Target, a Barstar family protein from Sphingomonadaceae, possibly one domain of a longer protein: MRTIELDASNWRSFPDFYEALLAGLGAPDWHGRNLDALIDSMVYGGINTIERPFRIQVIGVATAGKDAVDELRNAIVALVEEGAECVISGDCASIEIGPAGKAD
Starting binder, an antibody Fv given as heavy-chain and light-chain variable domains: VH: EVQLVESGGGLVKPGGSLKLSCAASGFTVSKHFMSWVRQTPEKRLEWVAMIKKHRGEKYYPDSVKGRFTISRDNAKNTLYLQMSSLRSEDTAMYYCARDNAHPPSEYWGQGTLVTVSS VL: DIQMTQSPASQSASLGESVTITCLASQTISRNLAWYQQKPGKSPQLLIYAASYLVDGVPSRFSGSGSGTKFSFKISSLQAEDFVSYYCQQYLSYPYTFGGGTKLEIK

A model of the two together, with the target as the first chain:
């Protein structure tokens, strides 16, 4: 399983979250910076260089700006609803997107 | 080619109901975000409903919430807008559009006119 | 809801001139901004998405820029067919909202 590490320590606002995550996923420059676009590319695939299964490991969350952390939490909620395994605690977060079609 | 053809518009009295249809071809409706957007006589564009791909979660602005319902029929590859409790301010040209959340509305139909008048 | 303030509401210009249209968002929308053209009697047509990306087939005289709350749309070297209406739209969050529009008229 491919793991992408993101350093959140310098994130100030929600756009910083999207820029870091999308760069890590190898997203095209036109990728939407919104939760619906993230679900489309991360869960349904066919857009980013990185395809499921993969893991996103985020470090430095404790020093990130509140607005950026709030959007990370919003993304986690949305992805868990799509079957992702996610954890956020203290200074770290992880998002794991397993193989497609397993649960249904 | 991708095509969207709206129908079902017409004249209706305030408080009335109307169901709009959008026949789609060249793609599968359930695999895309689909929206209804209206244009008022003053030429303002207003997004009025969206249904997400796959699970089909639905979203509405407060101006129509509780009165309008977006739906789709996958067997007919058709999107619908059920409108009820219509008001004069609902008078508009109604467009259906295909959306993918990256660009929001790349393909539009020609529109169907709804006139709410006493 | 995110309000989009588009200006000007109308603009007169001559062939070959350049014009700039502005949209202001009431809160940051990152780059979740689209520009549409609407010819009389037709539905809107997407020209630009992600603030600055041209749809295939859109002439290079059209451009967009901005991020956050302030966005600009520019037409360089105006052609006769460009004297129509233009709208911005945010697509960060529901409800998606449009600017009030700009009608471009030939002098």
């Amino acid at each position: 399983m491919r793991t992408i590490e993101l350093d959140a320590s310098n994130w100030r606002s929600f756009p910083d979250f999207y820029e870091a995550l999308l760069a890590g996923l190898g997203a095209p420059d036109w990728h939407g910076r919104n939760l619906d676009a993230l679900i489309d590319s991360m869960v349904y695939g066919g857009i980013n260089t990185i395809e499921r299964p993969f893991r996103i490991q985020v470090i430095g969350v404790a020093t990130a700006g509140k607005d950026a952390v709030d959007e990370l939490r919003n993304a986690i909620v949305a992805l868990v609803e799509e079957g992702a395994e996610c954890v956020i605690s203290g200074d770290c977060a992880s998002i794991e997107i397993g193989p497609a079609g397993k649960a249904d | 080619e991708v095509q969207l053809v709206e129908s079902g518009g017409g004249l209706v009295k305030p408080g009335g109901s109307l169901k709009l249809s959008c026949a789609a071809s060249g793609f599968t409706v359930s695999k895309h975000f689909m929206s209804w957007v209206r244009q008022t006589p003053e030429k303002r564009l207003e997004w009025v409903a969206m249904i997400k791909k796959h699970r089909g979660e639905k979203y509405y602005p407060d101006s129509v919430k509780g009165r309008f319902t977006i739906s789709r029929d996958n067997a007919k590859n058709t999107l619908y807008l059920q409108m009820s409790s219509l008001r004069s301010e609902d008078t508009a040209m109604y467009y259906c559009a295909r959306d993918n959340a990256h660009p929001p509305s790349e393909y539009w139909g020609q529109g169907t006119l709804v006139t709410v008048s006493s | 809801d995110i309000q989009m303030t588009q200006s000007p509401a109308s603009q007169s210009a001559s062939l070959g001139e350049s014009v700039t249209i502005t949209c202001l968002a009431s809160q940051t929308i990152s780059r979740n901004l689209a520009w549409y053209q609407q010819k009389p009697g037709k539905s809107p047509q997407l020209l630009i998405y992600a603030a600055s990306y041209l749809v295939d087939g859109v002439p290079s005289r059209f451009s967009g820029s901005g991020s956050g709350t302030k966005f600009s749309f520019k037409i360089s070297s105006l052609q006769a067919e460009d004297f129509v209406s233009y709208y911005c739209q945010q697509y960060l969050s529901y409800p998606y909202t449009f600017g009030g529009g700009t009608k471009l008229e030939i002098k």

Residues are numbered sequentially along each chain shown, not by an antibody numbering scheme. The structures and the binding outcomes are all computed by a model; none is measured.

The modelled site on the target combines helix residues (F14, P15, Y18, D36, A37, D40, Y44, E81, E82) with loop residues (D29 to N34, and I47). It is largely acidic, with aromatic patches at F14, W30 and Y44 and one prominent basic residue, R33. In the starting pose, the heavy-chain CDR-H2 lies over the acidic helices, CDR-H3 reaches the W30 to N34 loop, and the light chain covers F14, D29, W30 and R33. This starting design is the first template.

Trial 1 makes the edit K53G in heavy-chain CDR-H2. K53 forms a salt bridge with target D40 and rests against Y44. What the K53G variant does to binding, relative to the template, is reduce it, by a large margin in the prediction. The model no longer places the variant with confidence, so no new contacts can be described. Glycine has neither charge nor side chain, so it cannot replace either contact, which probably explains the loss. The template is unchanged.

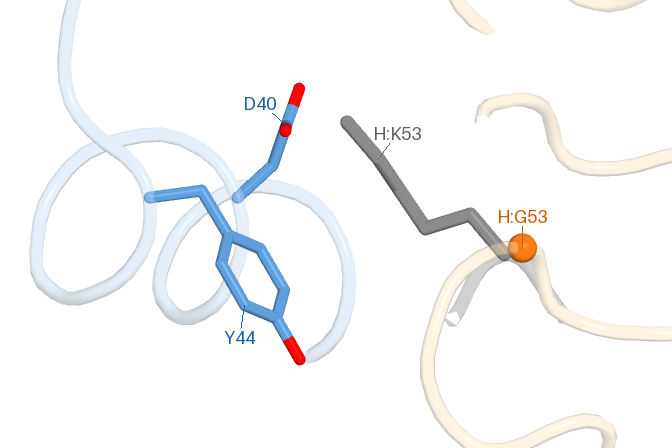
Close-up of heavy-chain K53G laid onto the earlier design's pose, with the old side chain in gray, the new residue in orange and target residues D40 and Y44 in blue. Each close-up shows one of several predicted models, with close polar atoms joined by dashes; the discussion ignores those that don't recur across predictions.

Trial 2 pairs two heavy-chain edits, E57K in CDR-H2 and S105G in CDR-H3. E57 sits near target E82, two like charges close together, while S105 has no lasting contact with the target. A change is made to the binder, E57K with S105G, and the predicted outcome for binding is no clear change. K57 now forms a salt bridge with E81, but heavy-chain R55 loses its salt bridge with E82 and A101 its backbone hydrogen bond to N34. These losses may offset the better charge match. The template stays.

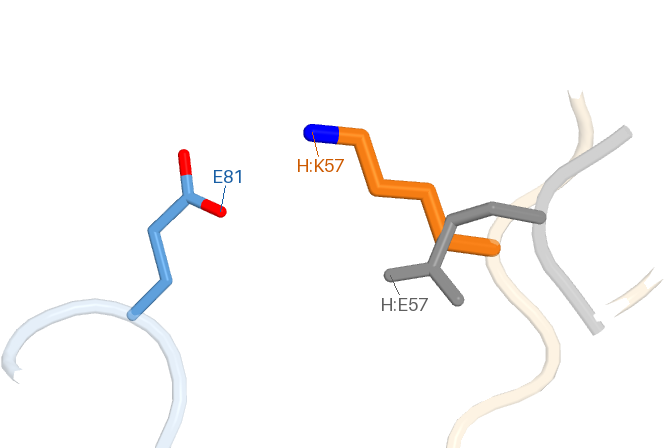
Close-up of heavy-chain E57K with target residue E81.

Trial 3 makes the edit R55N in heavy-chain CDR-H2. R55 hydrogen-bonds to the backbone of target E81 and forms a salt bridge with E82. For the R55N variant, binding to the target probably persists unchanged. N55 only grazes E82, and K53 loses its packing on Y44. Asparagine is polar but uncharged, so the loss of the salt bridge is expected; why it costs so little is not clear from the contacts. The edit is not carried forward.

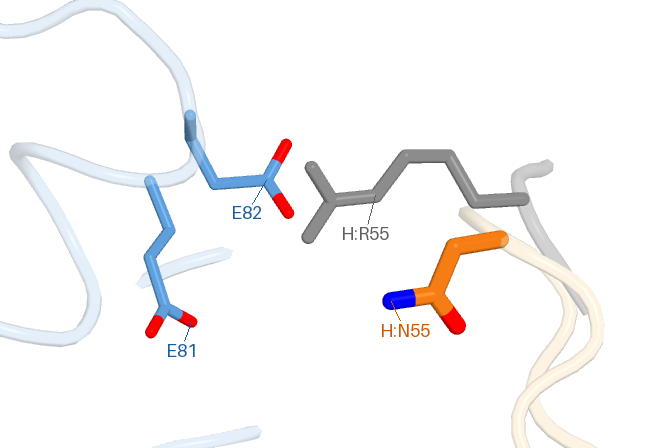
Close-up of heavy-chain R55N with target residues E81 and E82.

Trial 4 makes the edit A101P in heavy-chain CDR-H3. A101 packs on target D36 and A37, and its backbone hydrogen-bonds to N34. With A101P, binding is predicted to improve. P101 keeps all of these contacts, and light-chain R31 gains a salt bridge with D29. Proline is more rigid than alanine, so a loop held closer to its bound shape is one possible reason. A101P enters the template.

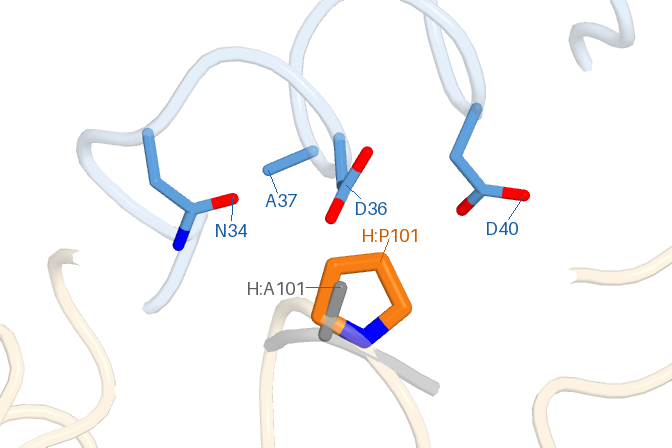
Close-up of heavy-chain A101P with target residues N34, D36, A37 and D40.

Trial 5 makes the edit N32D in light-chain CDR-L1. N32 packs on target R33, hydrogen-bonds to its backbone and also hydrogen-bonds to N34. N32D, when placed in the template, is predicted to leave binding to the target about where it was. D32 keeps those contacts and adds packing on G32, while S30 newly packs on R33 and R31 loses its salt bridge with D29. An acid suits the neighborhood of R33, but no salt bridge between the two appears. The template keeps N32.

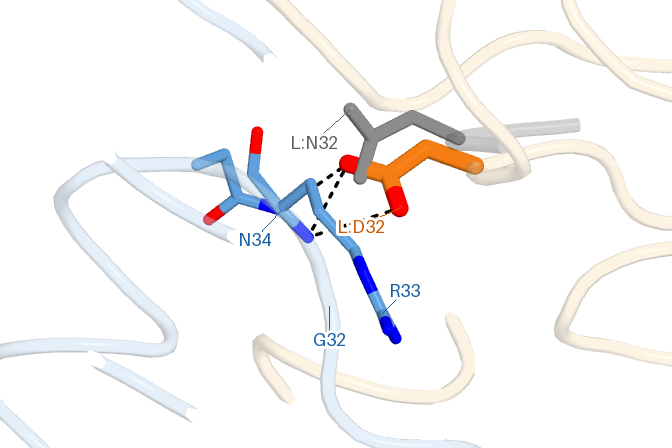
Close-up of light-chain N32D with target residues G32, R33 and N34.

Trial 6 pairs two heavy-chain edits, F33Y in CDR-H1 and H54G in CDR-H2. F33 packs on target D36, and H54 packs on Y44. What the F33Y and H54G variant does to binding, relative to the template, is predicted to be essentially nothing. Y33 still packs on D36, whereas G54 has no lasting contact. Tyrosine keeps the aromatic ring, which fits the preserved contact, and the loss of the histidine's packing carries no visible cost in this pair. Neither edit is kept.

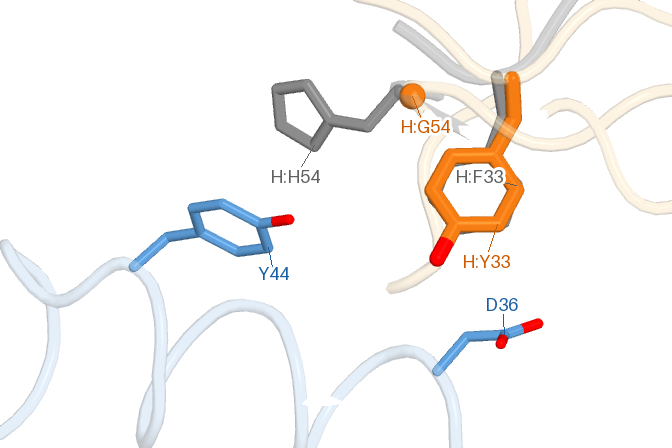
Close-up of heavy-chain F33Y and H54G with target residues D36 and Y44.

Trial 7 pairs two edits in light-chain CDR-L1, R31D and N32K. R31 hydrogen-bonds to the backbone of target D29 and forms a salt bridge with its side chain, although it also lies near the like-charged R33. N32 packs on R33 and hydrogen-bonds to the R33 backbone and to N34. For the R31D and N32K variant, binding to the target probably deteriorates, and severely. The model finds no trustworthy placement. D31 would face D29 with like charge, and K32 would do the same with R33, a plausible cause that the pair cannot divide between the edits. The template stands.

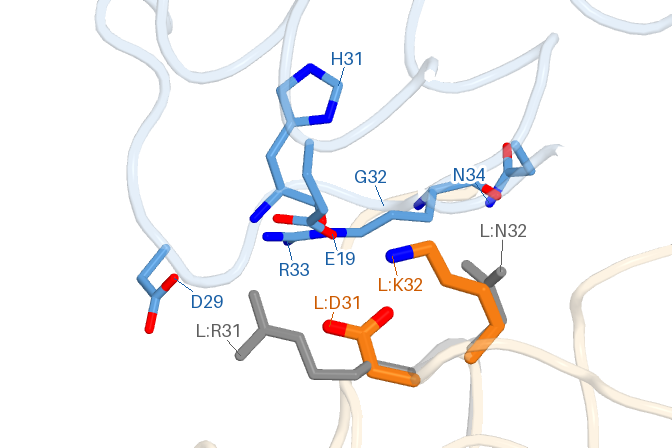
Close-up of light-chain R31D and N32K laid onto the earlier design's pose, with target residues E19, D29, H31, G32, R33 and N34.

Trial 8 pairs K52T in heavy-chain CDR-H2 with Y94L in light-chain CDR-L3. Both old residues engage target D36, K52 through a salt bridge and Y94 through a hydrogen bond. With K52T and Y94L, binding is predicted to weaken greatly. The variant's pose is too uncertain to read contacts from. Threonine is uncharged and leucine cannot hydrogen-bond through its side chain, so D36 probably loses both partners; the share of each edit is unknown. Both are dropped.

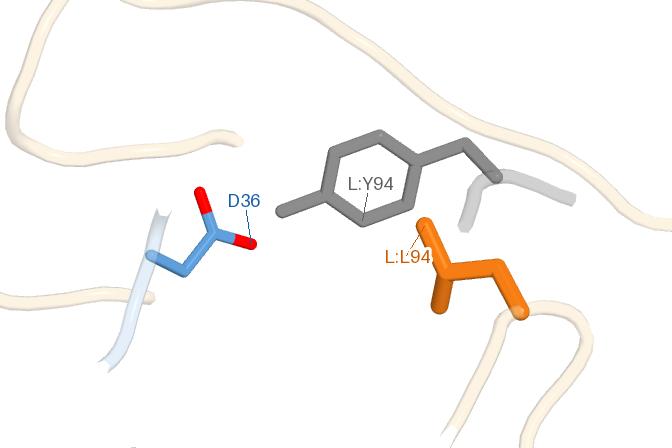
Close-up of light-chain Y94L with target residue D36.

Trial 9 pairs H54G in heavy-chain CDR-H2 with L92N in light-chain CDR-L3. H54 packs on target Y44, and L92 packs on F14. H54G and L92N, when placed in the template, are predicted to shift binding to the target unfavorably. G54 makes no lasting contact, and N92 still packs on F14, but light-chain R31 loses both its contacts with D29 and N32 its hydrogen bond to N34. A polar asparagine suits the aromatic F14 less well than leucine does, which may contribute. H54G came without a penalty alongside F33Y, so suspicion falls on L92N, though no variant isolates it. The template is unchanged.

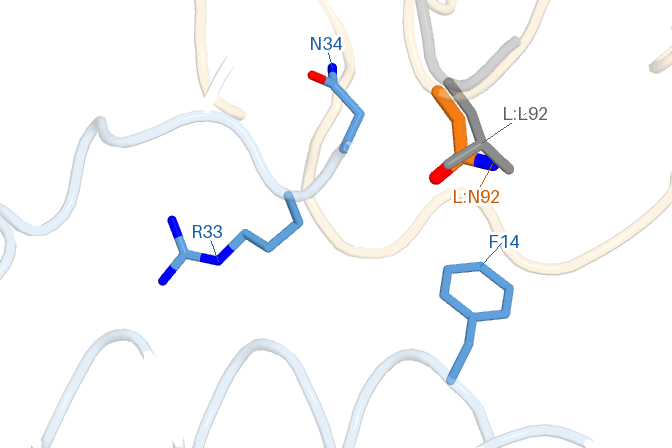
Close-up of light-chain L92N with target residues F14, R33 and N34.

Trial 10 pairs P103R in heavy-chain CDR-H3 with Y53F in light-chain CDR-L2. P103 has no lasting contact with the target, while Y53 packs on D29 and W30 and hydrogen-bonds to D29. What the P103R and Y53F variant does to binding, relative to the template, is improve it, by a large margin in the prediction. R103 still touches nothing steadily, F53 keeps the packing but not the hydrogen bond, and light-chain R31 loses its salt bridge with D29. The contacts do not explain the gain. One possibility is that R103's positive charge favors this acidic target at longer range. Both edits enter the template.

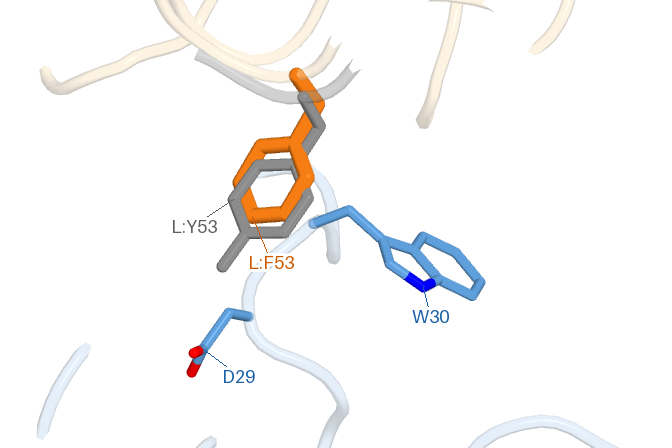
Close-up of light-chain Y53F with target residues D29 and W30.

Trial 11 pairs F33H in heavy-chain CDR-H1 with S30D in light-chain CDR-L1. F33 packs on target D36, and S30 packs on F14, P15 and R33. A change is made to the binder, F33H with S30D, and the predicted outcome for binding is an improvement. H33 makes only slight contact with D36. D30 keeps the packing of S30 and adds a salt bridge with R33, against which light-chain R31 now also packs. The new pairing of opposite charges is the likelier source of the gain, though the edits are not separated. Both join the template.

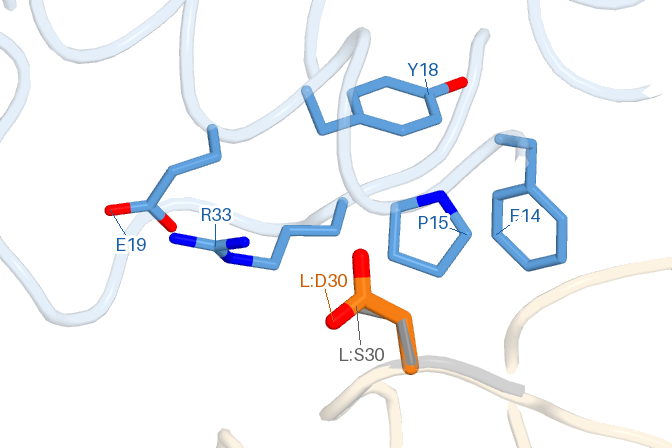
Close-up of light-chain S30D with target residues F14, P15, Y18, E19 and R33.

Trial 12 makes the edit H102W in heavy-chain CDR-H3. H102 packs on target W30, H31, A37 and I47, and hydrogen-bonds to the G32 backbone and to D40. For the H102W variant, binding to the target probably deteriorates. W102 keeps the packing and extends it to D40, but both hydrogen bonds disappear. Heavy-chain H33 gains a hydrogen bond to D40 and light-chain R31 a salt bridge with E19, apparently without making up the difference. The larger, less polar tryptophan seems to trade away polar contacts that matter here. H102 stays.

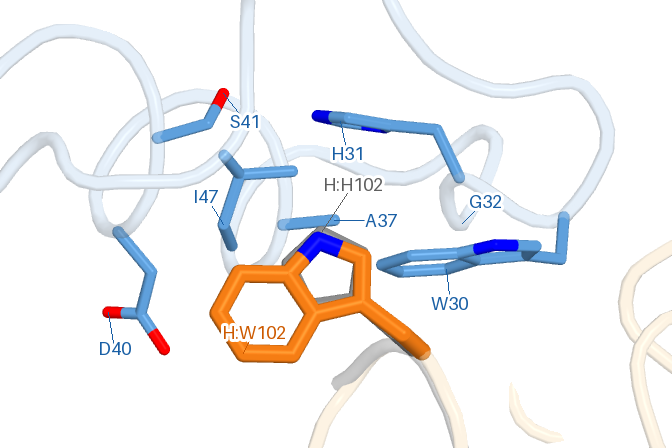
Close-up of heavy-chain H102W with target residues W30, H31, G32, A37, D40, S41 and I47.

Trial 13 pairs R55L in heavy-chain CDR-H2 with D30E in light-chain CDR-L1. R55 now forms salt bridges with both target E81 and E82 and hydrogen-bonds to the E81 backbone; D30 packs on F14, P15 and R33 and forms a salt bridge with R33. With R55L and D30E, binding is predicted to weaken. L55 has only a faint contact with E82, while E30 reproduces every contact of D30. The uncharged leucine beside two acids is the likelier weak point, but the pair leaves this unproven. The template stays.

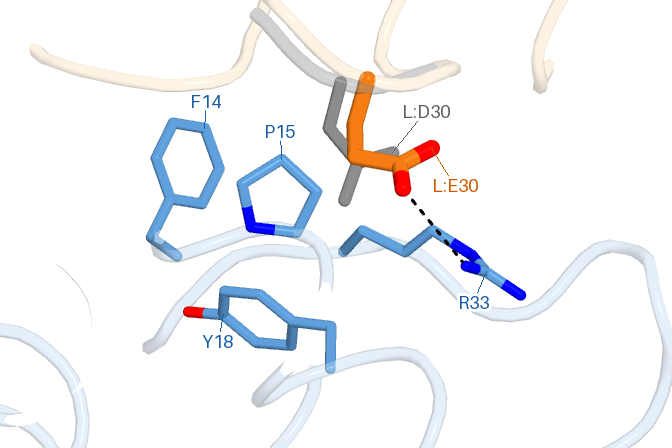
Close-up of light-chain D30E with target residues F14, P15, Y18 and R33.

Trial 14 pairs H54K in heavy-chain CDR-H2 with I29V in light-chain CDR-L1. H54 packs on target Y44, and I29 has only marginal contact with F14. H54K and I29V, when placed in the template, are predicted to leave binding to the target much where it was. K54 still packs on Y44, and V29 loses the marginal contact. Valine is only slightly smaller than isoleucine, so a small effect is unsurprising. Neither edit is kept.

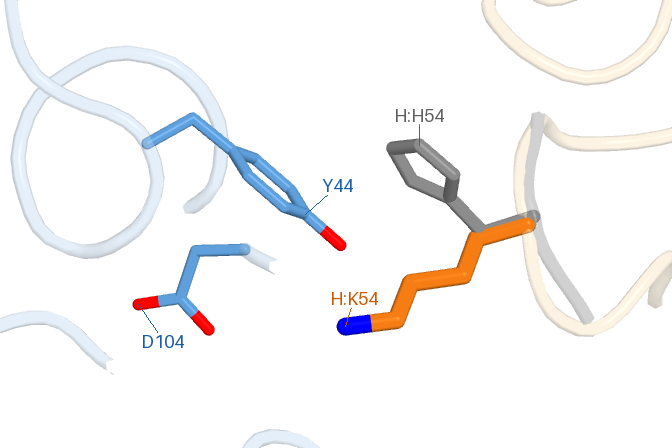
Close-up of heavy-chain H54K with target residues Y44 and D104.

Trial 15 makes the edit T28V in light-chain CDR-L1. T28 packs on target F14. What the T28V variant does to binding, relative to the template, is predicted to be essentially nothing. V28 still packs on F14 and adds P15. The two side chains are similar in size, which fits the small effect. T28 remains.

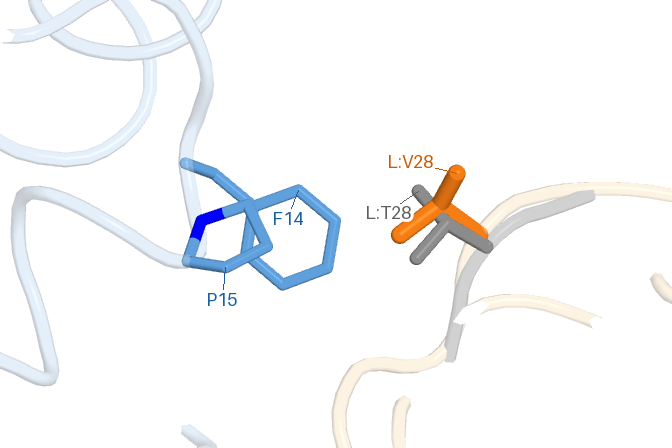
Close-up of light-chain T28V with target residues F14 and P15.

Trial 16 pairs two light-chain edits, Y49D in the framework and L92F in CDR-L3. Y49 packs on target W30, and L92 packs on F14. A change is made to the binder, Y49D with L92F, and the predicted outcome for binding is a steep decline. D49 hardly meets W30, and A50 loses its packing there too. F92 packs on F14 and N34, and Y91 gains a backbone hydrogen bond to N34, but heavy-chain R55 loses its salt bridge with E81 and light-chain R31 its packing on R33. Replacing an aromatic ring with an acid beside W30 is a likely cause, though the edits are not separated.

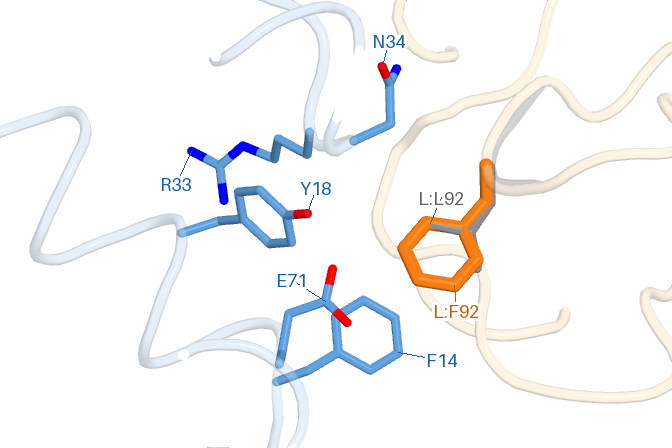
Close-up of light-chain L92F with target residues F14, Y18, R33, N34 and E71.

The best design overall is the template set in trial 11. It carries F33H, A101P and P103R in the heavy chain and S30D and Y53F in the light chain, and its predicted binding is far better than that of the starting design.

Best design, heavy-chain and light-chain variable domains: VH: EVQLVESGGGLVKPGGSLKLSCAASGFTVSKHHMSWVRQTPEKRLEWVAMIKKHRGEKYYPDSVKGRFTISRDNAKNTLYLQMSSLRSEDTAMYYCARDNPHRPSEYWGQGTLVTVSS VL: DIQMTQSPASQSASLGESVTITCLASQTIDRNLAWYQQKPGKSPQLLIYAASFLVDGVPSRFSGSGSGTKFSFKISSLQAEDFVSYYCQQYLSYPYTFGGGTKLEIK

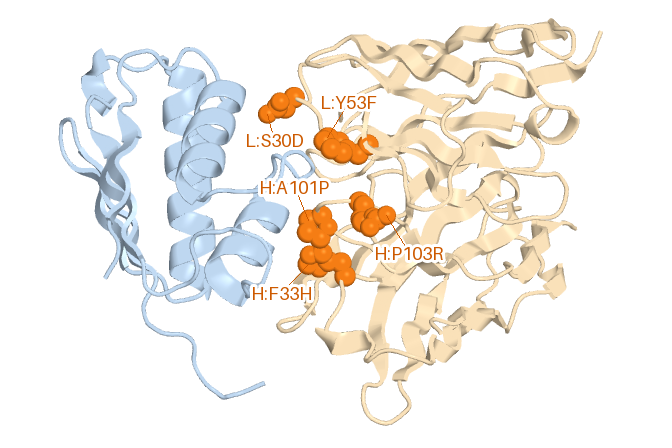
The whole complex of the best design, with the target in pale blue, the binder in pale orange and the side chains that differ from the start as orange spheres.

The predictions favor a binder that answers this target's acidic helices with positive charge. Heavy-chain K53, facing D40 and Y44, has the clearest support, since its loss alone is very costly. K52, facing D36, probably matters too, together with light-chain Y94. At heavy-chain 55, arginine suits E81 and E82, but asparagine is tolerated in one background, so its importance is less certain. In CDR-H3, position 101 favors proline, and position 102 favors a histidine that both packs and hydrogen-bonds over a bulkier tryptophan. On the light chain, an acid at position 30 suits R33, and an aromatic residue at position 53 suits W30; both come from paired edits, as does the sign that Y49 should stay aromatic. L92 seems best left as leucine against F14. Heavy-chain 33 and 54 and light-chain 28 look tolerant. What to avoid, as far as the predictions go, is removing positive charge near D36 and D40, placing an acid beside W30, and reversing the polarity of light-chain 31 and 32 together.